The target is Stathmin-1-A, listed as a bacterial protein; the chain used here may be only one domain of it. The binder is a nanobody, a single antibody domain that reaches its target mainly through three loops, CDR1, CDR2 and CDR3. Its site is a largely helical surface where greasy and aromatic side chains sit among many acidic ones. Everything below, structures and outcomes alike, was computed; no binding was measured in the lab.

Target sequence: MEIIYPPLVEQGIKYYSETENEPVDKGEFYRAMVDKKLITETGLPTEHAIEQGFVKDYYEKQNLSFEEFLDIYPIFQKYDADLFKFIDGFWEIPVDLKIELMEMLETDQLDYDDEQQINIYLEDR

Starting nanobody sequence: QVKLEESGGGLVQAGRSLRLSCAASEHLSNFLQVGWFRQAPGKERESVAVINNVLDKTSYADSVKGRFTISRDNAKKTLYLQMNSLKPEDTAVYYCAAPRLLDSKGFSWGQGTQVTVSS

The predicted pose of the binder on its target:
Amino acid sequence: MEIIYPPLVEQGIKYYSETENEPVDKGEFYRAMVDKKLITETGLPTEHAIEQGFVKDYYEKQNLSFEEFLDIYPIFQKYDADLFKFIDGFWEIPVDLKIELMEMLETDQLDYDDEQQINIYLEDR
Amino acid sequence: QVKLEESGGGLVQAGRSLRLSCAASEHLSNFLQVGWFRQAPGKERESVAVINNVLDKTSYADSVKGRFTISRDNAKKTLYLQMNSLKPEDTAVYYCAAPRLLDSKGFSWGQGTQVTVSS
């Protein structure tokens, strides 16, 4: 029987496993995260978790500085800053970079943090 | 973002004690976990003591178990490491670190504080 766990649960387990000598039951970890109101029963961040600071707020406000933008999406630190254009209060990437990022998502070669940043950035773009 | 600043290191004789402090810019209960790590010259960084806020569990490396105690003061936004019965092999730079659930950089690290234990 294979159980597919939400990405946030797998991320939490990854951090636990990197610092702990004992394995953890994924189902127990999932339930603990739900009980702590870190995620919903479907594995999405709760408003409580964002408000308390357990989960980074990916809310992209209008008129962020470039430094503030990169704090939301650190994956973009590896790219030339000249690629980013400030349009109508938001930092935008060129079409070529968007295509590159979509290809990286399709090949599943990103770590969890990078994948989440790209998915969130592209969601409404 | 979050700032972490370690202090309390120094030169100490084997068998003595030190207490390290880590001042944070946010409440330590706001992170998935908080912990102390160390790195000796030419060696990989290793976990020393960690508090996991999901499981409400505290863990120690086998090499420090019974000698070191991690604690926190949420009101002061400070994490502590009480190090008793120090040994020369405890010599390292000690870092505090705290990941969030969706931290795109992984761990937020302090600058480190040197602990040197002489025999």

Residues are numbered sequentially along each chain, not by an antibody scheme. On the target, Y15, Y16, F29, A32, M33, F54 and V55 supply much of the greasy surface, E18, E20 and E28 supply negative charge, and K36 and K56 are positive. In the starting model, the binder's V54 and L55 (CDR2) and L101 and L102 (CDR3) met the greasy surface, while its D56 formed a salt bridge with target K36.

The first mutant carried two neighboring CDR2 substitutions, N53→R and V54→D. In the parent sequence, N53 had only slight contact with target K36, while V54 packed against F29, A32 and M33. The double mutant is expected to be a much weaker binder, so the parent was kept. No reliable pose emerged, so its new contacts cannot be read. A likely factor is that aspartate put a charge where valine had met greasy side chains, though the two changes were not separated.

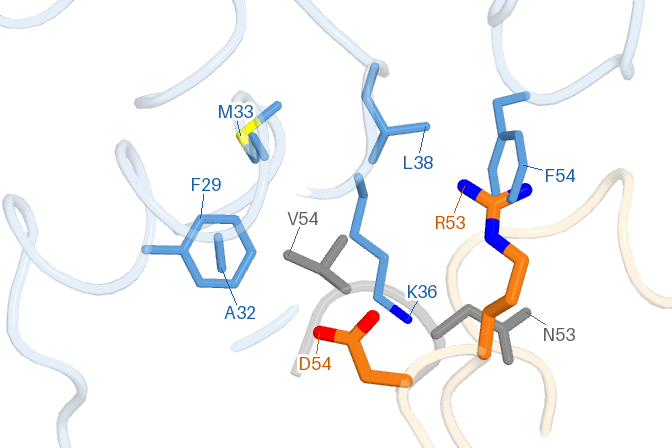
Close-up of N53→R and V54→D laid onto the parent's pose, with old side chains gray, new ones orange and target residues F29, A32, M33, K36, L38 and F54 blue. Dashes in these pictures mark polar contacts in a single prediction; the text counts only contacts that most of the models share.

The second mutant had one substitution in CDR1, F31→L. F31 made only marginal contact with target F54. Predicted binding was improved, and L31 entered the parent sequence. Yet the new leucine touched F54 just as lightly, and L102 elsewhere in the binder lost its packing on target Y58. The contacts do not explain the gain.

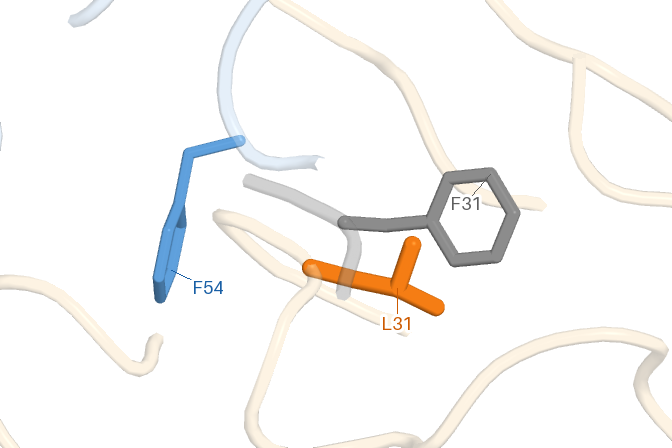
Close-up of F31→L beside target residue F54.

Next came L55→K in CDR2. L55 rested against target Y16 and F29. This mutant is a far poorer predicted binder, and the parent stayed in place. K55 still lay against both aromatics and even gained a salt bridge with target E28, but binder residues N30 and Q33 lost hydrogen bonds to Q52 and T19. Perhaps placing a charged group among greasy neighbors cost more than the new salt bridge returned.

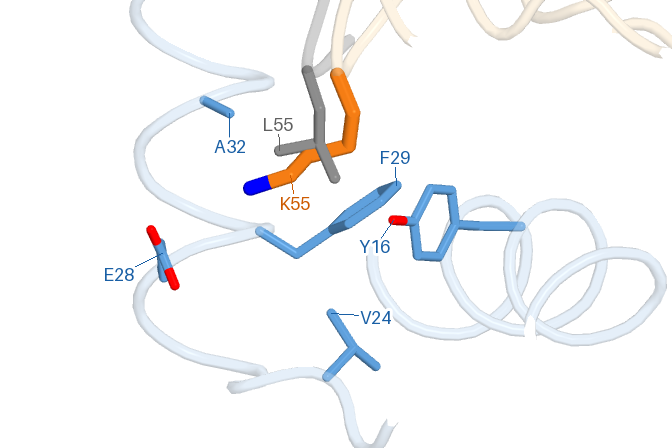
Close-up of L55→K with target residues Y16, V24, E28, F29 and A32.

The fourth mutant paired L31→I in CDR1 with K57→Q in CDR2. L31 grazed target F54; K57 hydrogen-bonded to Y16 and formed salt bridges with E20 and E22. The pair was computed to be unfavorable, and neither change was kept. I31 packed more firmly on F54, and Q57 held on to Y16 but lost both salt bridges. Glutamine has no charge to offer those acids, which may have contributed.

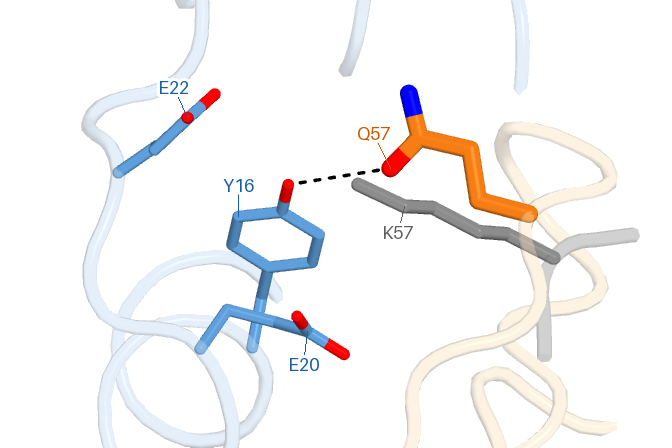
Close-up of K57→Q with target residues Y16, E20 and E22.

N53→G then changed CDR2 alone. N53 had only light contact with target K36. Predicted binding was greatly reduced, so N53 remained. G53 touched K36 about as lightly as before. The losses lay elsewhere: Q33 no longer hydrogen-bonded to the backbone of target Y15, and R100 no longer packed on V55 and K56. Nothing at position 53 itself accounts for so large a drop.

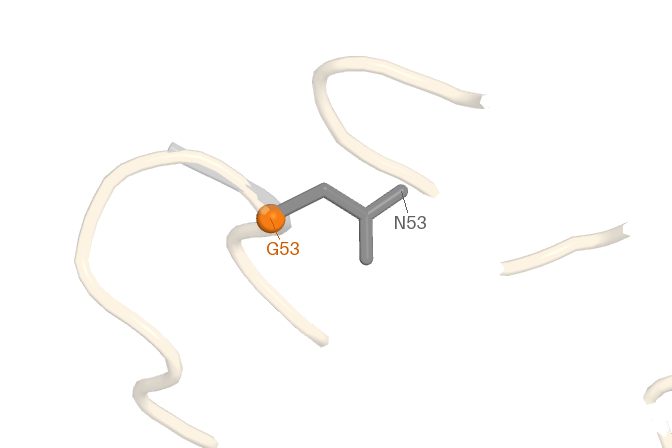
Close-up of N53→G, where no target residue is close enough to be drawn.

The sixth mutant changed two CDR3 residues, S104→G and G106→S. S104 packed on target D113 and hydrogen-bonded to Q117, while G106 sat lightly by Y15. Together the changes are expected to make a much weaker binder, and the parent was retained. G104 kept only faint contacts, though the backbone of S106 gained a hydrogen bond to D113. Glycine has no side chain with which to replace serine's hydrogen bond, a plausible part of the loss.

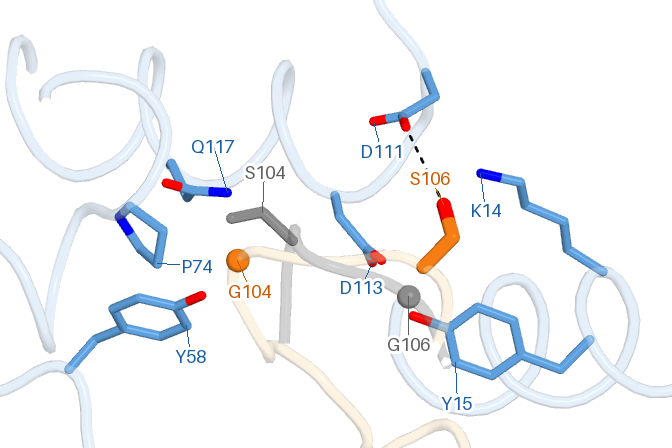
Close-up of S104→G and G106→S with target residues K14, Y15, Y58, P74, D111, D113 and Q117.

Two CDR1 substitutions followed, L31→F and Q33→P. L31 brushed target F54; Q33 packed on Y15 and hydrogen-bonded to that residue's backbone and to T19. The double mutant is a far poorer predicted binder and was not carried forward. F31 now packed on target L38, and P33 still leaned on Y15 and T19 but made no hydrogen bonds. Proline lacks glutamine's polar side chain, which probably hurt.

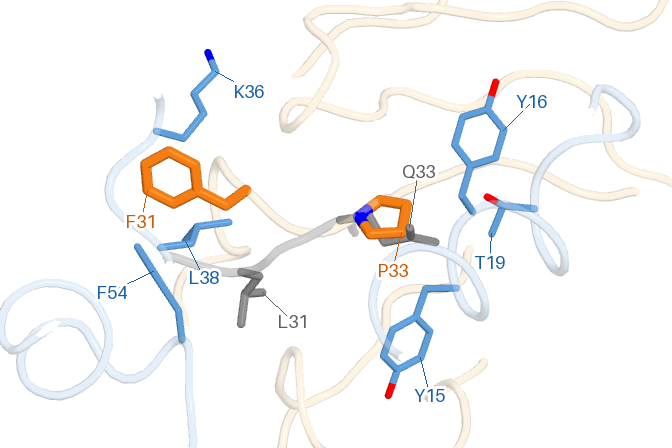
Close-up of L31→F and Q33→P with target residues Y15, Y16, T19, K36, L38 and F54.

The eighth mutant combined L31→F in CDR1 with P99→R in CDR3. L31 made its usual light contact with target F54, and P99 packed on Y15. Predicted binding was improved, and both substitutions joined the parent sequence, returning position 31 to its original phenylalanine. R99 kept Y15 and added a salt bridge with E18, while K57 lost its contacts with Y16 and E22. Opposite charges at R99 and E18 offer a sensible reason, but the pair was not tested apart.

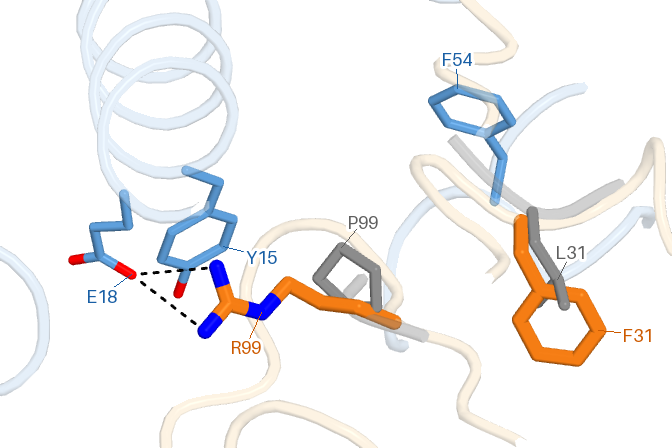
Close-up of L31→F and P99→R with target residues Y15, E18 and F54.

L32→T was a single change in CDR1. L32 packed against target Y15 and F54. The mutant is expected to be a weaker binder, so L32 stayed. T32 kept F54 but lost Y15, and binder residues V54 and L101 also gave up packing on F54. Threonine is smaller and more polar than leucine, so it likely suited this greasy spot less well.

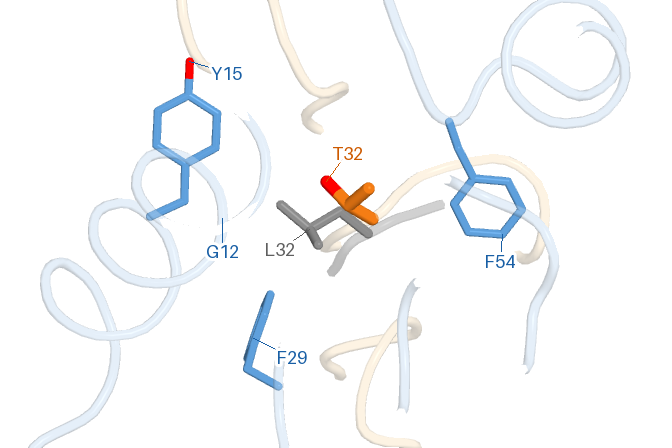
Close-up of L32→T with target residues G12, Y15, F29 and F54.

The tenth mutant made four changes: N30→L and F31→Y in CDR1, and L101→P and S104→I in CDR3. N30 packed on and hydrogen-bonded to target Q52 and paired backbones with F54. F31 touched F54 lightly. L101 packed on L8, Q11, Y15, F54 and V55, with backbone hydrogen bonds to F54 and K56, and S104 packed on P74. The set was computed to be highly unfavorable and was dropped. L30 kept only packing on Q52, Y31 changed little, and I104 added Y58. P101 packed on F54 alone, with one backbone hydrogen bond to Q11. Proline's smaller side chain may have left greasy surface uncovered, but four changes share the blame.

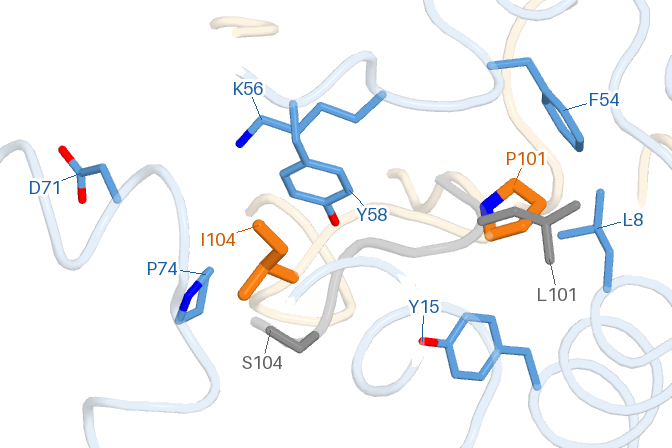
Close-up of L101→P and S104→I with target residues L8, Y15, F54, K56, Y58, D71 and P74.

Another four-part mutant held V54→I and K57→E in CDR2, and L101→I and F107→G in CDR3. V54 packed on target F29, A32, M33 and F54; K57 lay near E28; L101 made the broad contacts just described; F107 packed on T19. Predicted binding was greatly reduced, and the parent stood. I54 and I101 both lost packing on F54, G107 had no steady contact, and E57 hydrogen-bonded to Y16 but sat close to E20. Like charges repel, so that last placement probably did not help.

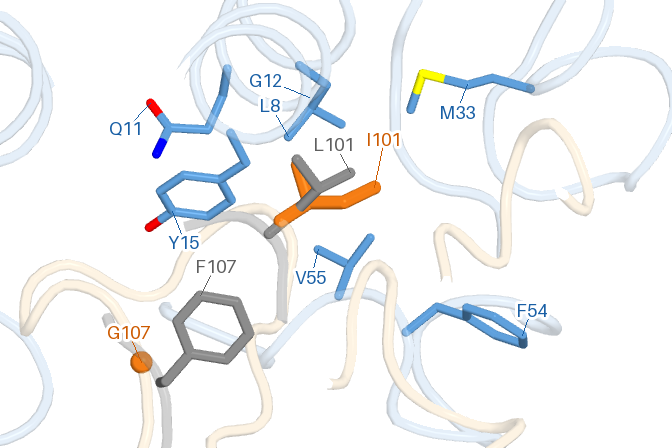
Close-up of L101→I and F107→G with target residues L8, Q11, G12, Y15, M33, F54 and V55.

The twelfth mutant changed CDR2 twice, N53→T and S59→V. N53 lightly touched target K36 and F54, and S59 hydrogen-bonded to E20. It is a poorer predicted binder, and neither change was adopted. T53 behaved much like N53, while V59 packed on E20 without the hydrogen bond. Valine's side chain is nonpolar, which may explain part of the loss. A salt bridge between binder D103 and target K56 also vanished.

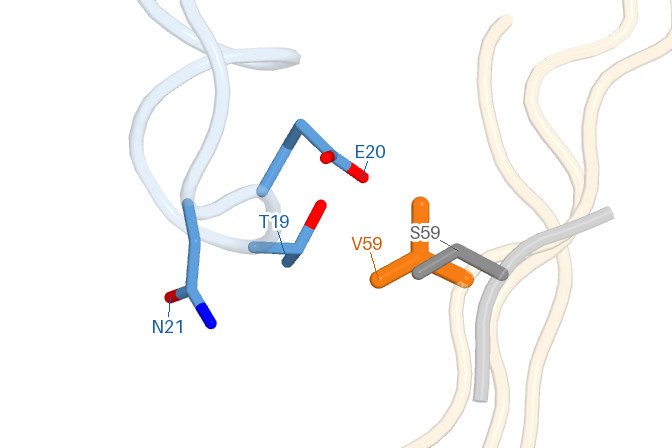
Close-up of S59→V with target residues T19, E20 and N21.

Next, N30→P, L32→A and Q33→E in CDR1 were combined with L55→I in CDR2. N30 bonded to target Q52 and F54, L32 packed on Y15 and F54, Q33 bonded to Y15's backbone and T19, and L55 packed on Y16 and F29. This mutant is expected to be a much weaker binder, and the parent was unchanged. P30 kept packing but no hydrogen bonds, A32 lost steady contact, E33 kept only its bond to T19, and I55 held both aromatics. Alanine is probably too small to fill leucine's place, though its share of the loss is unknown.

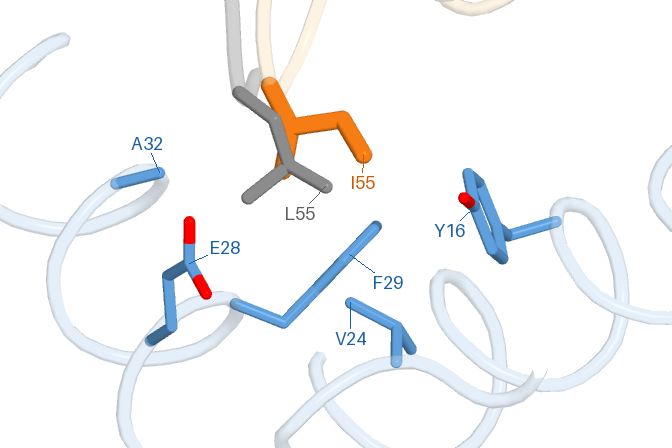
Close-up of L55→I with target residues Y16, V24, E28, F29 and A32.

The fourteenth mutant carried Q33→I in CDR1, N52→S in CDR2, and R99→D and K105→G in CDR3. Q33 had its bonds to target Y15 and T19, N52 packed on Y16, R99 packed on Y15 and paired with E18, and K105 formed a salt bridge with D71. The combination is a far poorer predicted binder and was set aside. It gave no trustworthy pose. D99 would bring negative charge toward E18, one plausible problem among four changes.

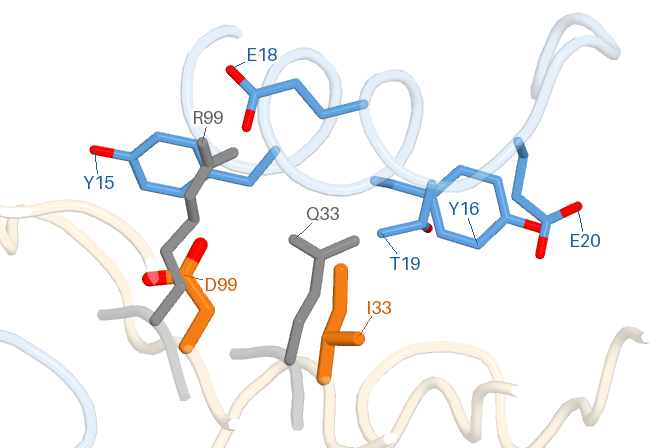
Close-up of Q33→I and R99→D with target residues Y15, Y16, E18, T19 and E20.

L55→T in CDR2 and R99→T in CDR3 came together next. L55 lay on target Y16 and F29; R99 packed on Y15 and formed its salt bridge with E18. Predicted binding was reduced, and both original residues remained. T55 still met both aromatics, but T99 kept only Y15. Uncharged threonine cannot pair with E18, which may account for some of the loss.

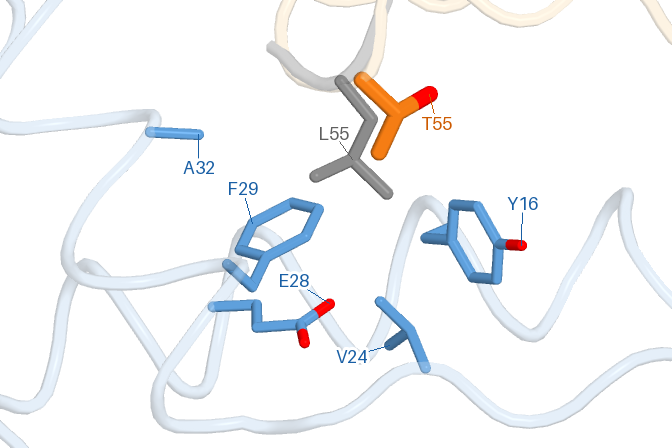
Close-up of L55→T with target residues Y16, V24, E28, F29 and A32.

The sixteenth mutant combined Q33→S in CDR1, K57→R in CDR2, and R99→V and K105→G in CDR3. Q33 bonded to target Y15 and T19, K57 sat lightly near E28, R99 paired with E18, and K105 with D71. The set was computed to be unfavorable, so nothing was carried forward. R57 gained a hydrogen bond to Y16 and a salt bridge with E28, but S33 and G105 lost steady contact, and V99 kept only Y15. Two salt bridges to target acids disappeared for one gained, a plausible net cost.

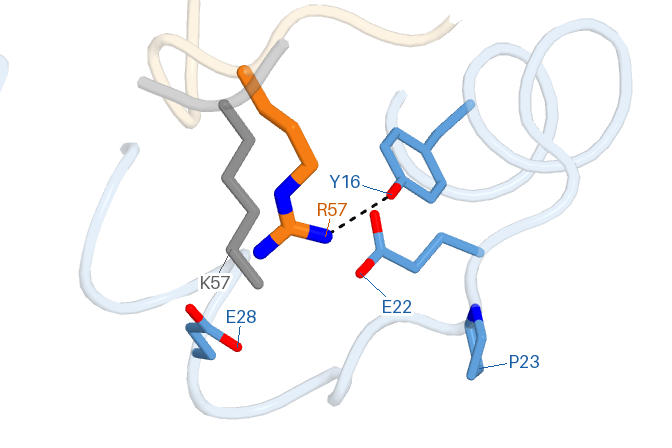
Close-up of K57→R with target residues Y16, E22, P23 and E28.

The seventeenth mutant held N30→G, L32→F and Q33→D in CDR1, with F107→W in CDR3. N30 bonded to target Q52 and F54, L32 packed on Y15 and F54, Q33 bonded to Y15 and T19, and F107 packed on T19. Predicted binding was improved, and all four changes entered the parent sequence. G30 kept backbone hydrogen bonds to Q52 and F54. F32 reached G12, Y15, F29 and F54, whereas D33 made no steady contact and W107 only grazed T19. The larger aromatic ring at 32 is a reasonable source of the gain, but no variant isolated it.

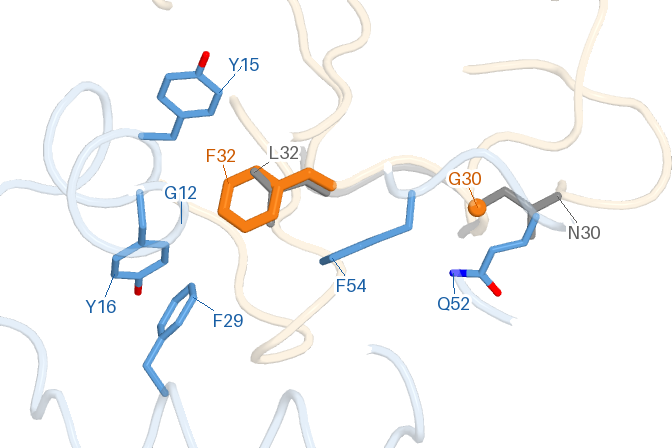
Close-up of N30→G and L32→F with target residues G12, Y15, Y16, F29, Q52 and F54.

That seventeenth mutant was the best design overall, and is expected to be a much stronger binder than the starting nanobody.

Final nanobody sequence: QVKLEESGGGLVQAGRSLRLSCAASEHLSGFFDVGWFRQAPGKERESVAVINNVLDKTSYADSVKGRFTISRDNAKKTLYLQMNSLKPEDTAVYYCAARRLLDSKGWSWGQGTQVTVSS

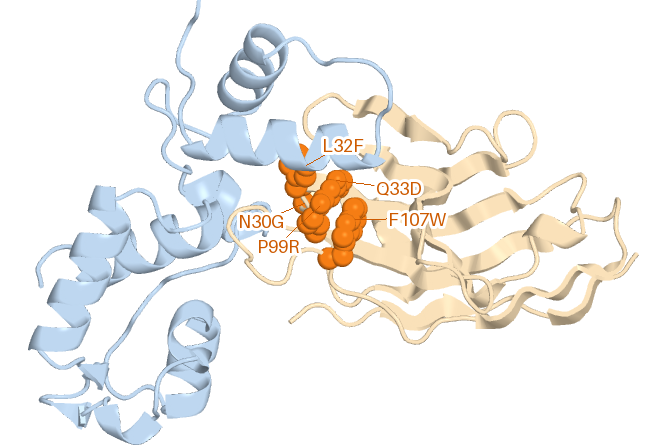
The whole final complex, with the target pale blue, the binder pale orange and the side chains that differ from the start as orange spheres.

What does this target want from a binder? The predictions favor greasy side chains at binder positions 54, 55 and 101, set against target residues such as Y16, F29, M33 and F54. The clearest evidence is L55→K, which did badly alone; the other changes at these three positions also failed, but always in company. Position 32 favors a large greasy residue: threonine alone was worse, alanine sat in a failed set, and phenylalanine arrived with the final gain.

At position 99, arginine suits the acidic E18 beside Y15. It arrived in an improved pair, and aspartate, threonine and valine there all appeared in weaker mutants, though never alone. N53 is best left as it is, since glycine alone was much worse for reasons the contacts do not show. D56 kept its salt bridge with K36 in the final model, but no substitution tested it.

Other positions remain open. Both leucine and phenylalanine at 31 appeared in improved designs, and glycine at 30, aspartate at 33 and tryptophan at 107 came only as part of a successful group. The predictions advise against charge within the greasy patch, small or polar residues at position 32, and negative charge facing the target's acids.